Side-chain swaps in an antibody Fv directed at a YceI family protein

The target was a YceI family protein from Sphingobacteriaceae, with the sequence: MNFWKIDPPHSAIHFKVKHMLIATVTGLFTKFKGTVESTNGANFEDSRAEISIETNSVYTNETYRDDHLRSPEFFDAEKFPNITFSSTSLIKTKNENHFLLSGNLTIKGITKEVKLTAIYGGSVEDNGQLKAGFEVTGTISRKAFDLTYNPLMEAGGMVVSENVDILANIELVKA

The starting Fv, numbered sequentially along each chain, was: VH: QVQLQESGPGLVKPSETLSLTCTVSGYSITSGGSWNWIRQPFGKGLEWMGYINAADIVSFNPSLKNRVTISRDTSKNQFSLKLSSVTAADTAVYYCARSGFRRGFDYWGQGTTVTVSS VL: DIQMTQSPSSLSASVGDRVTITCRASQDINKYLNWYQQKPGKAPKLLIYYADKLQSGVPSRFSGSGSGTDYTFTISSLQPEDIATYFCQQGFAPPYTFGGGTKLEIK

All structures and binding effects described here were predicted by computation, and none was measured.

The first round, heavy G100P, was predicted to be strongly unfavorable for binding. Heavy Gly100, in CDR-H3, had only grazed target Glu37, and the proline variant could not be placed reliably on the target. Proline restricts the backbone and may have prevented the loop from taking a suitable shape.

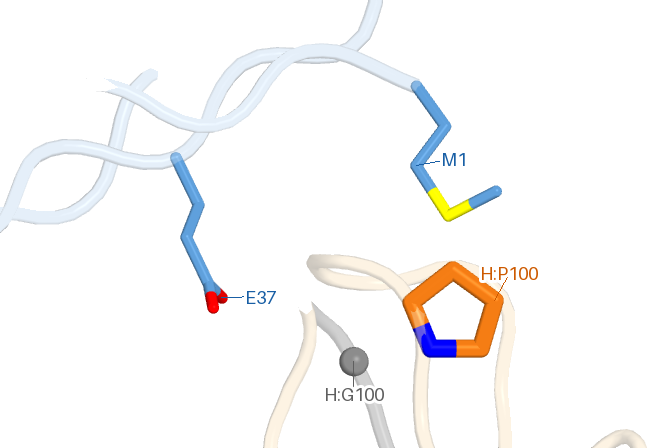
Heavy G100P beside target Met1 and Glu37, with the old side chain in gray, the new one in orange and target residues in blue. The close-ups each come from a single predicted structure, whose polar contacts are dashed; the discussion ignores those that don't recur across predictions.

With heavy G32I, predicted affinity fell sharply. Heavy Gly32 of CDR-H1 had lightly touched target Phe3, and isoleucine left no dependable model of the complex. A branched side chain probably needed more room than the site offered.

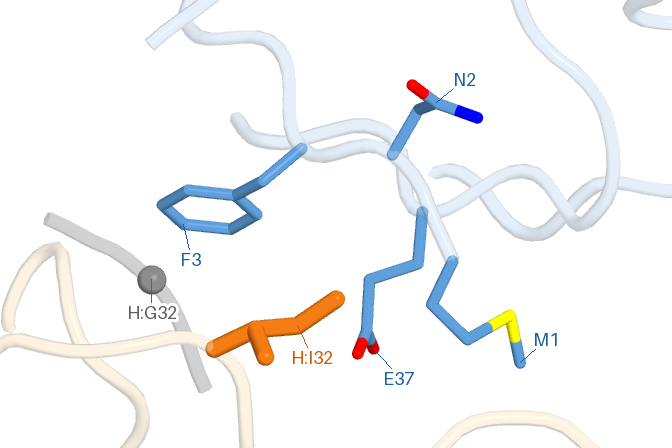
Heavy G32I with target Met1, Asn2, Phe3 and Glu37.

Once heavy G100R+R102L was introduced, the Fv was expected to bind far more loosely. The swaps put a long, charged side chain near target Glu37 and removed the arginine that had formed a salt bridge with target Asp46. No reliable binding arrangement emerged, and their effects could not be separated.

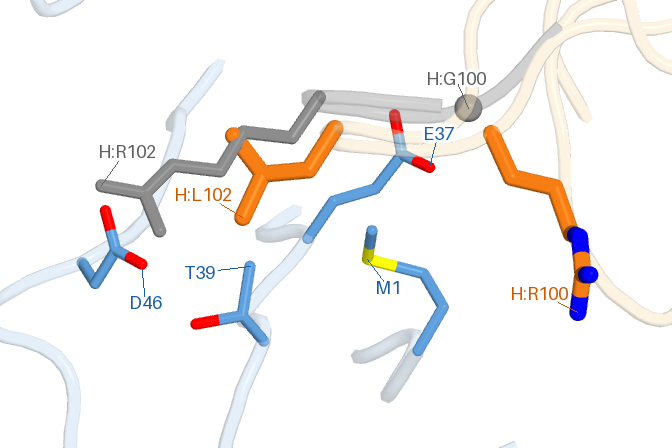
Heavy G100R+R102L laid onto the earlier design's pose, with target Met1, Glu37, Thr39 and Asp46.

The next round modelled light A93S, which appeared to leave binding about the same. Neither alanine nor serine made a lasting target contact from this CDR-L3 position, and the starting Fv remained the best design so far.

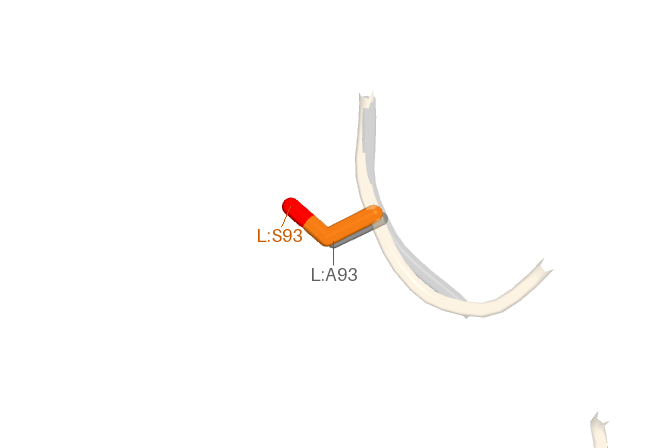
Light A93S, with no target residue near enough to be drawn.

The computed effect of heavy N53Y was strongly unfavorable. Heavy Asn53 of CDR-H2 had formed a hydrogen bond to Thr35 on a target strand, whereas the tyrosine variant found no convincing placement. The ring was probably too large to stand in for a short amide.

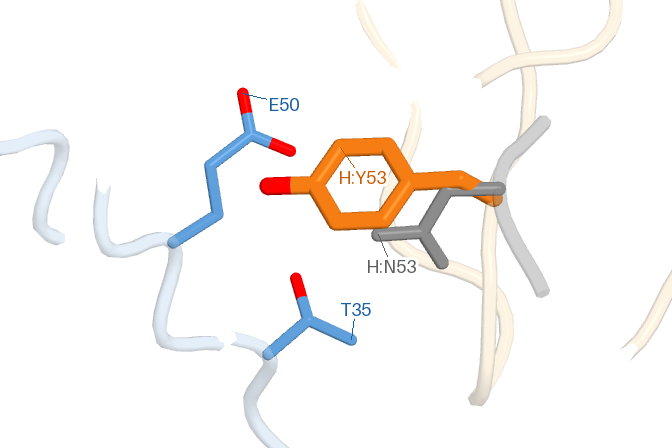
Heavy N53Y superimposed on the earlier design's pose, with target Thr35 and Glu50.

With heavy I57F, modelled affinity dropped steeply. Heavy Ile57, also in CDR-H2, had rested against target Lys33, Gly34 and Glu50, and phenylalanine left the binding geometry uncertain. Both residues are hydrophobic, which suggested that shape mattered here.

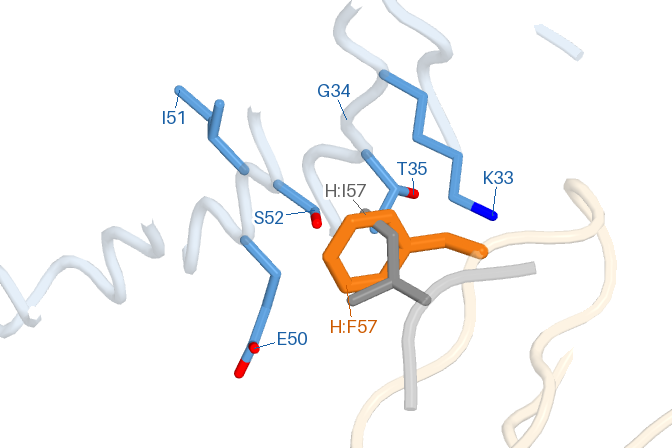
Heavy I57F with target Lys33, Gly34, Thr35, Glu50, Ile51 and Ser52.

Once heavy G100Q + light P94L was introduced, the Fv was predicted to bind more tightly. Heavy Gln100 brushed target Met1 as well as Glu37, and light Leu94 just reached target Glu50 and Ser86, where proline had made no lasting contact. Hydrogen bonds also appeared from light Tyr32 to target Asp46 and from the light Phe92 backbone to target Arg48. The benefit may therefore have been partly indirect, and neither swap could be credited alone. Both were carried forward.

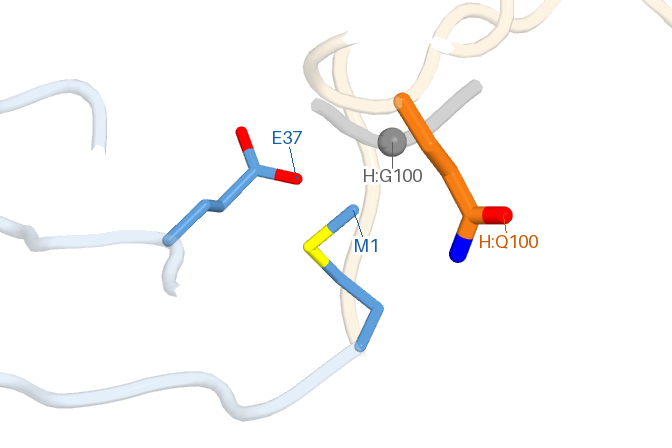
Heavy G100Q with target Met1 and Glu37.

Heavy F101Y+R102G was modelled on this new background and appeared to impair binding. In CDR-H3, heavy Phe101 had lain against target Met1, Glu37, Thr39, Asp46, Ser47 and Arg48. Tyrosine kept the backbone hydrogen bond to target Glu37 but lost the packing on Met1, Thr39 and Asp46, while heavy Gly102 gave up the salt bridge to that aspartate. Light Tyr32 also lost its bond to target Asp46, although the heavy Thr30 backbone gained one to target Lys5. A weaker hold on the target's Asp46 loop was a plausible cause, and the pair was dropped.

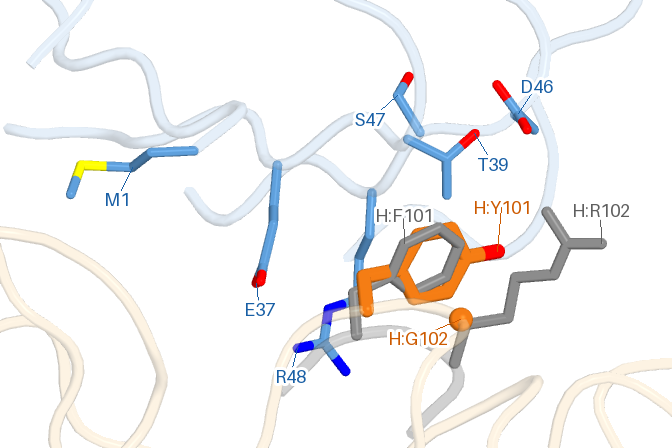
Heavy F101Y+R102G with target Met1, Glu37, Thr39, Asp46, Ser47 and Arg48.

The predicted effect of heavy F101G was favorable. Glycine surrendered all of the ring's packing but kept the backbone hydrogen bond to target Glu37, which gained another from the backbone of heavy Gly33. Heavy Arg102 left its salt bridge with target Asp46 to lie against target Arg48 and bond to the backbone of target Ser87. Removing the ring may have let the neighboring loops settle more comfortably. This became the best design so far.

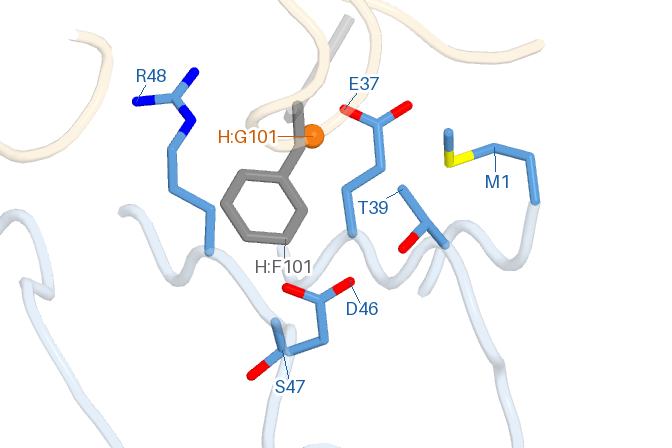
Heavy F101G with target Met1, Glu37, Thr39, Asp46, Ser47 and Arg48.

With heavy G33Y, computed affinity fell a long way. The tyrosine, in CDR-H1, leaned on target Met1, but the newly acquired backbone bond to target Glu37 was gone. The added packing apparently could not make up for the close backbone approach that glycine allowed.

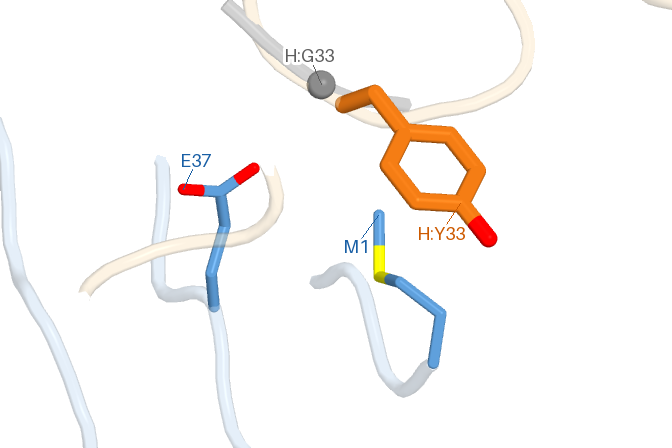
Heavy G33Y with target Met1 and Glu37.

Once light L94R was in place, the Fv was expected to bind more tightly. Leucine had only skimmed target Arg48, Glu50, Ser86 and Asn104, whereas arginine formed a salt bridge with Glu50, a likely source of the gain. Light Asn30 acquired a hydrogen bond to the target Thr88 backbone, and light Tyr32 settled against target Arg48. Meanwhile, heavy Arg102 traded contacts with target Ser87 and Thr88 for packing on Asp46. The swap joined the best design so far.

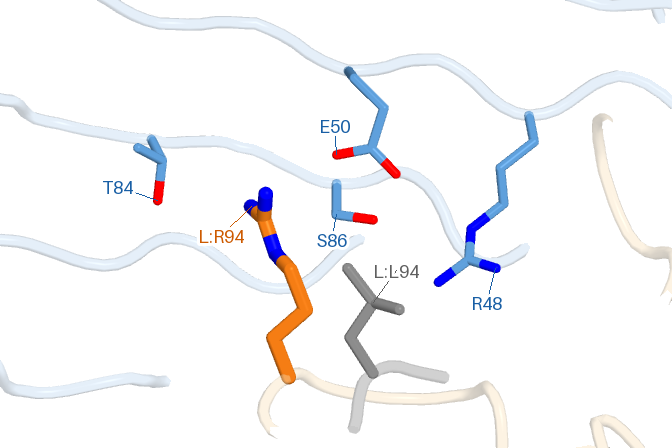
Light L94R with target Arg48, Glu50, Thr84 and Ser86.

The following round modelled heavy I57T, which appeared to impair binding severely. Isoleucine had covered target Lys33, Gly34, Glu50 and Ser52, and the smaller, more polar threonine gave no trustworthy complex. Taken with the phenylalanine result, this suggested a need for both hydrophobicity and a close fit.

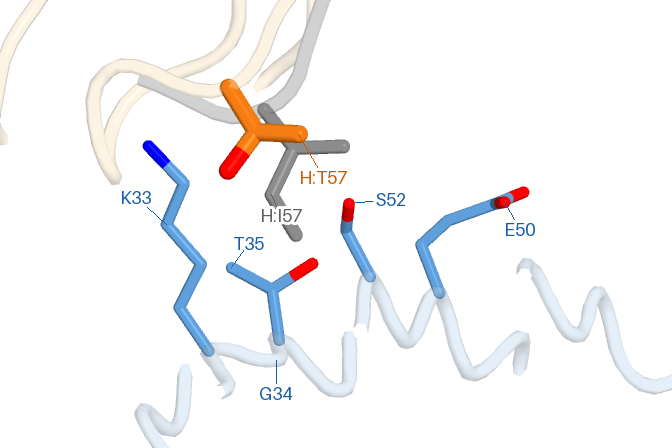
Heavy I57T laid onto the earlier design's pose, with target Lys33, Gly34, Thr35, Glu50 and Ser52.

Heavy N53F was computed to be strongly unfavorable for binding. Phenylalanine had no polar group to replace the asparagine's hydrogen bond to target Thr35, and the variant's position was unresolved. Since tyrosine had also fared poorly, the site seemed to reject a ring with or without a hydroxyl.

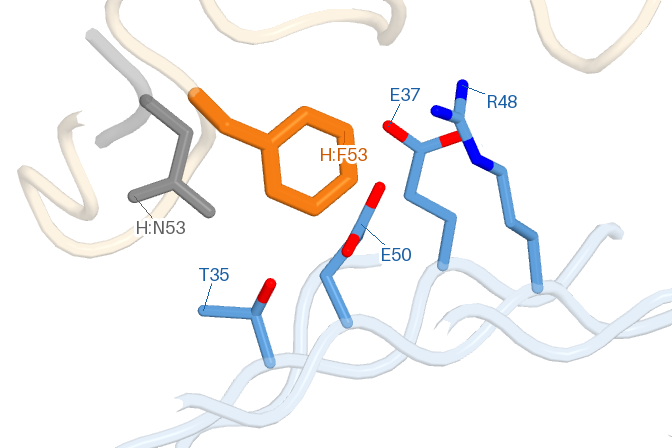
Heavy N53F with target Thr35, Glu37, Arg48 and Glu50.

With light N30Y+Y32L, predicted affinity declined sharply. Both CDR-L1 residues lost their hydrogen bonds to the target Thr88 backbone. Light Tyr30 made no persistent contact, and light Leu32 merely grazed target Arg48 and Thr88, against which the ring had packed. Light Phe92 also lost its backbone bonds to target Arg48 and Asn104. New bonds from heavy Gly101 and light Tyr96 to target Arg48, and from heavy Arg102 to target Ser47, evidently did not compensate.

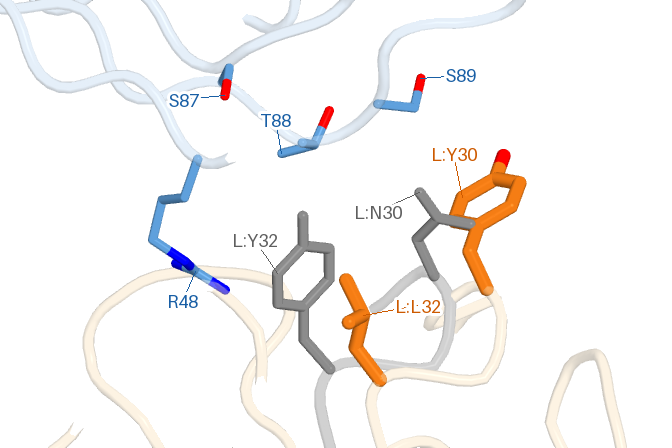
Light N30Y+Y32L with target Arg48, Ser87, Thr88 and Ser89.

Once light N30Y was introduced alone, the Fv was predicted to bind far more loosely than the best design so far. The bond to the target Thr88 backbone gave way to a faint contact with target Glu113, and light Phe92 lost its backbone bond to target Arg48. This swap was thus sufficient for a large loss, perhaps because the ring disturbed a closely spaced polar network. The separate effect of light Y32L remained unknown.

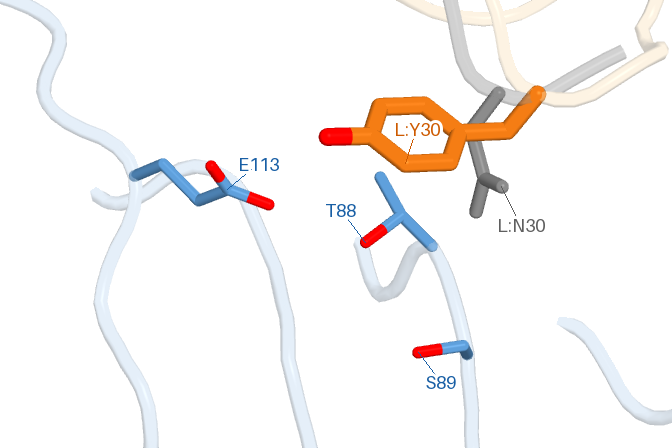
Light N30Y with target Thr88, Ser89 and Glu113.

When light F92L was modelled, it appeared to impair binding. Leucine preserved this CDR-L3 position's packing on target Thr88 and its backbone bond to target Arg48, but not the bond to target Asn104. Light Asn30 and Tyr32 both lost their hold on target Thr88, suggesting that the phenylalanine had helped to position CDR-L1. The swap was not kept.

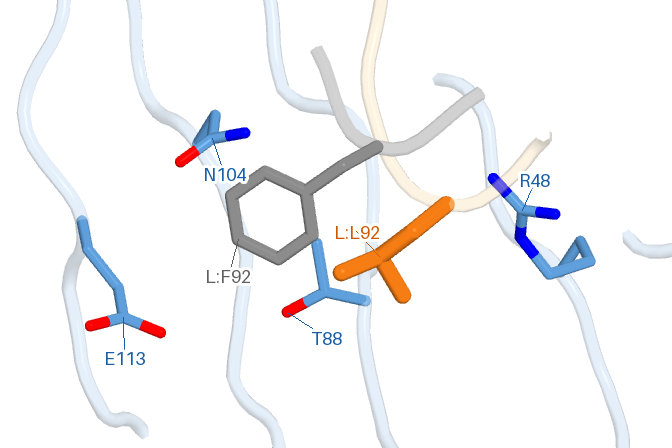
Light F92L with target Arg48, Thr88, Asn104 and Glu113.

The best design overall carried heavy G100Q+F101G and light P94R, the latter reached by way of leucine, and was predicted to bind far better than the starting Fv, with a confidently modelled interface. Its sequence was: VH: QVQLQESGPGLVKPSETLSLTCTVSGYSITSGGSWNWIRQPFGKGLEWMGYINAADIVSFNPSLKNRVTISRDTSKNQFSLKLSSVTAADTAVYYCARSQGRRGFDYWGQGTTVTVSS VL: DIQMTQSPSSLSASVGDRVTITCRASQDINKYLNWYQQKPGKAPKLLIYYADKLQSGVPSRFSGSGSGTDYTFTISSLQPEDIATYFCQQGFARPYTFGGGTKLEIK

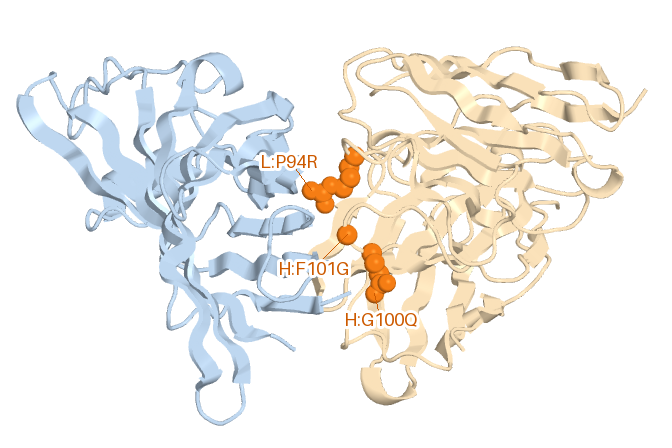
The whole final complex, with the target in pale blue, the binder in pale orange and side chains that differ from the start as orange spheres.

Against this target, the predictions favored a binder that met the strands with well-fitted side chains and hydrogen bonds. On the heavy chain, that meant a short amide at 53 for target Thr35, a branched aliphatic residue at 57 over target Lys33, Gly34, Glu50 and Ser52, and glycines at 33 and 101 offering their backbones to target Glu37. Heavy Gln100 and Arg103 lay against target Met1, and heavy Arg102 engaged the target loop at Glu45 and Asp46, although their individual contributions were not isolated. On the light chain, the predictions favored a positive charge at 94 opposite target Glu50, with an amide at 30, an aromatic ring at 92 and probably another at 32 around target Arg48 and Thr88. They disfavored bulk at heavy 32 and 33, rings at heavy 53, heavy 57 and light 30, threonine at heavy 57 and proline at heavy 100. At heavy 101, even an extensively packed ring was predicted to serve less well than no side chain at all.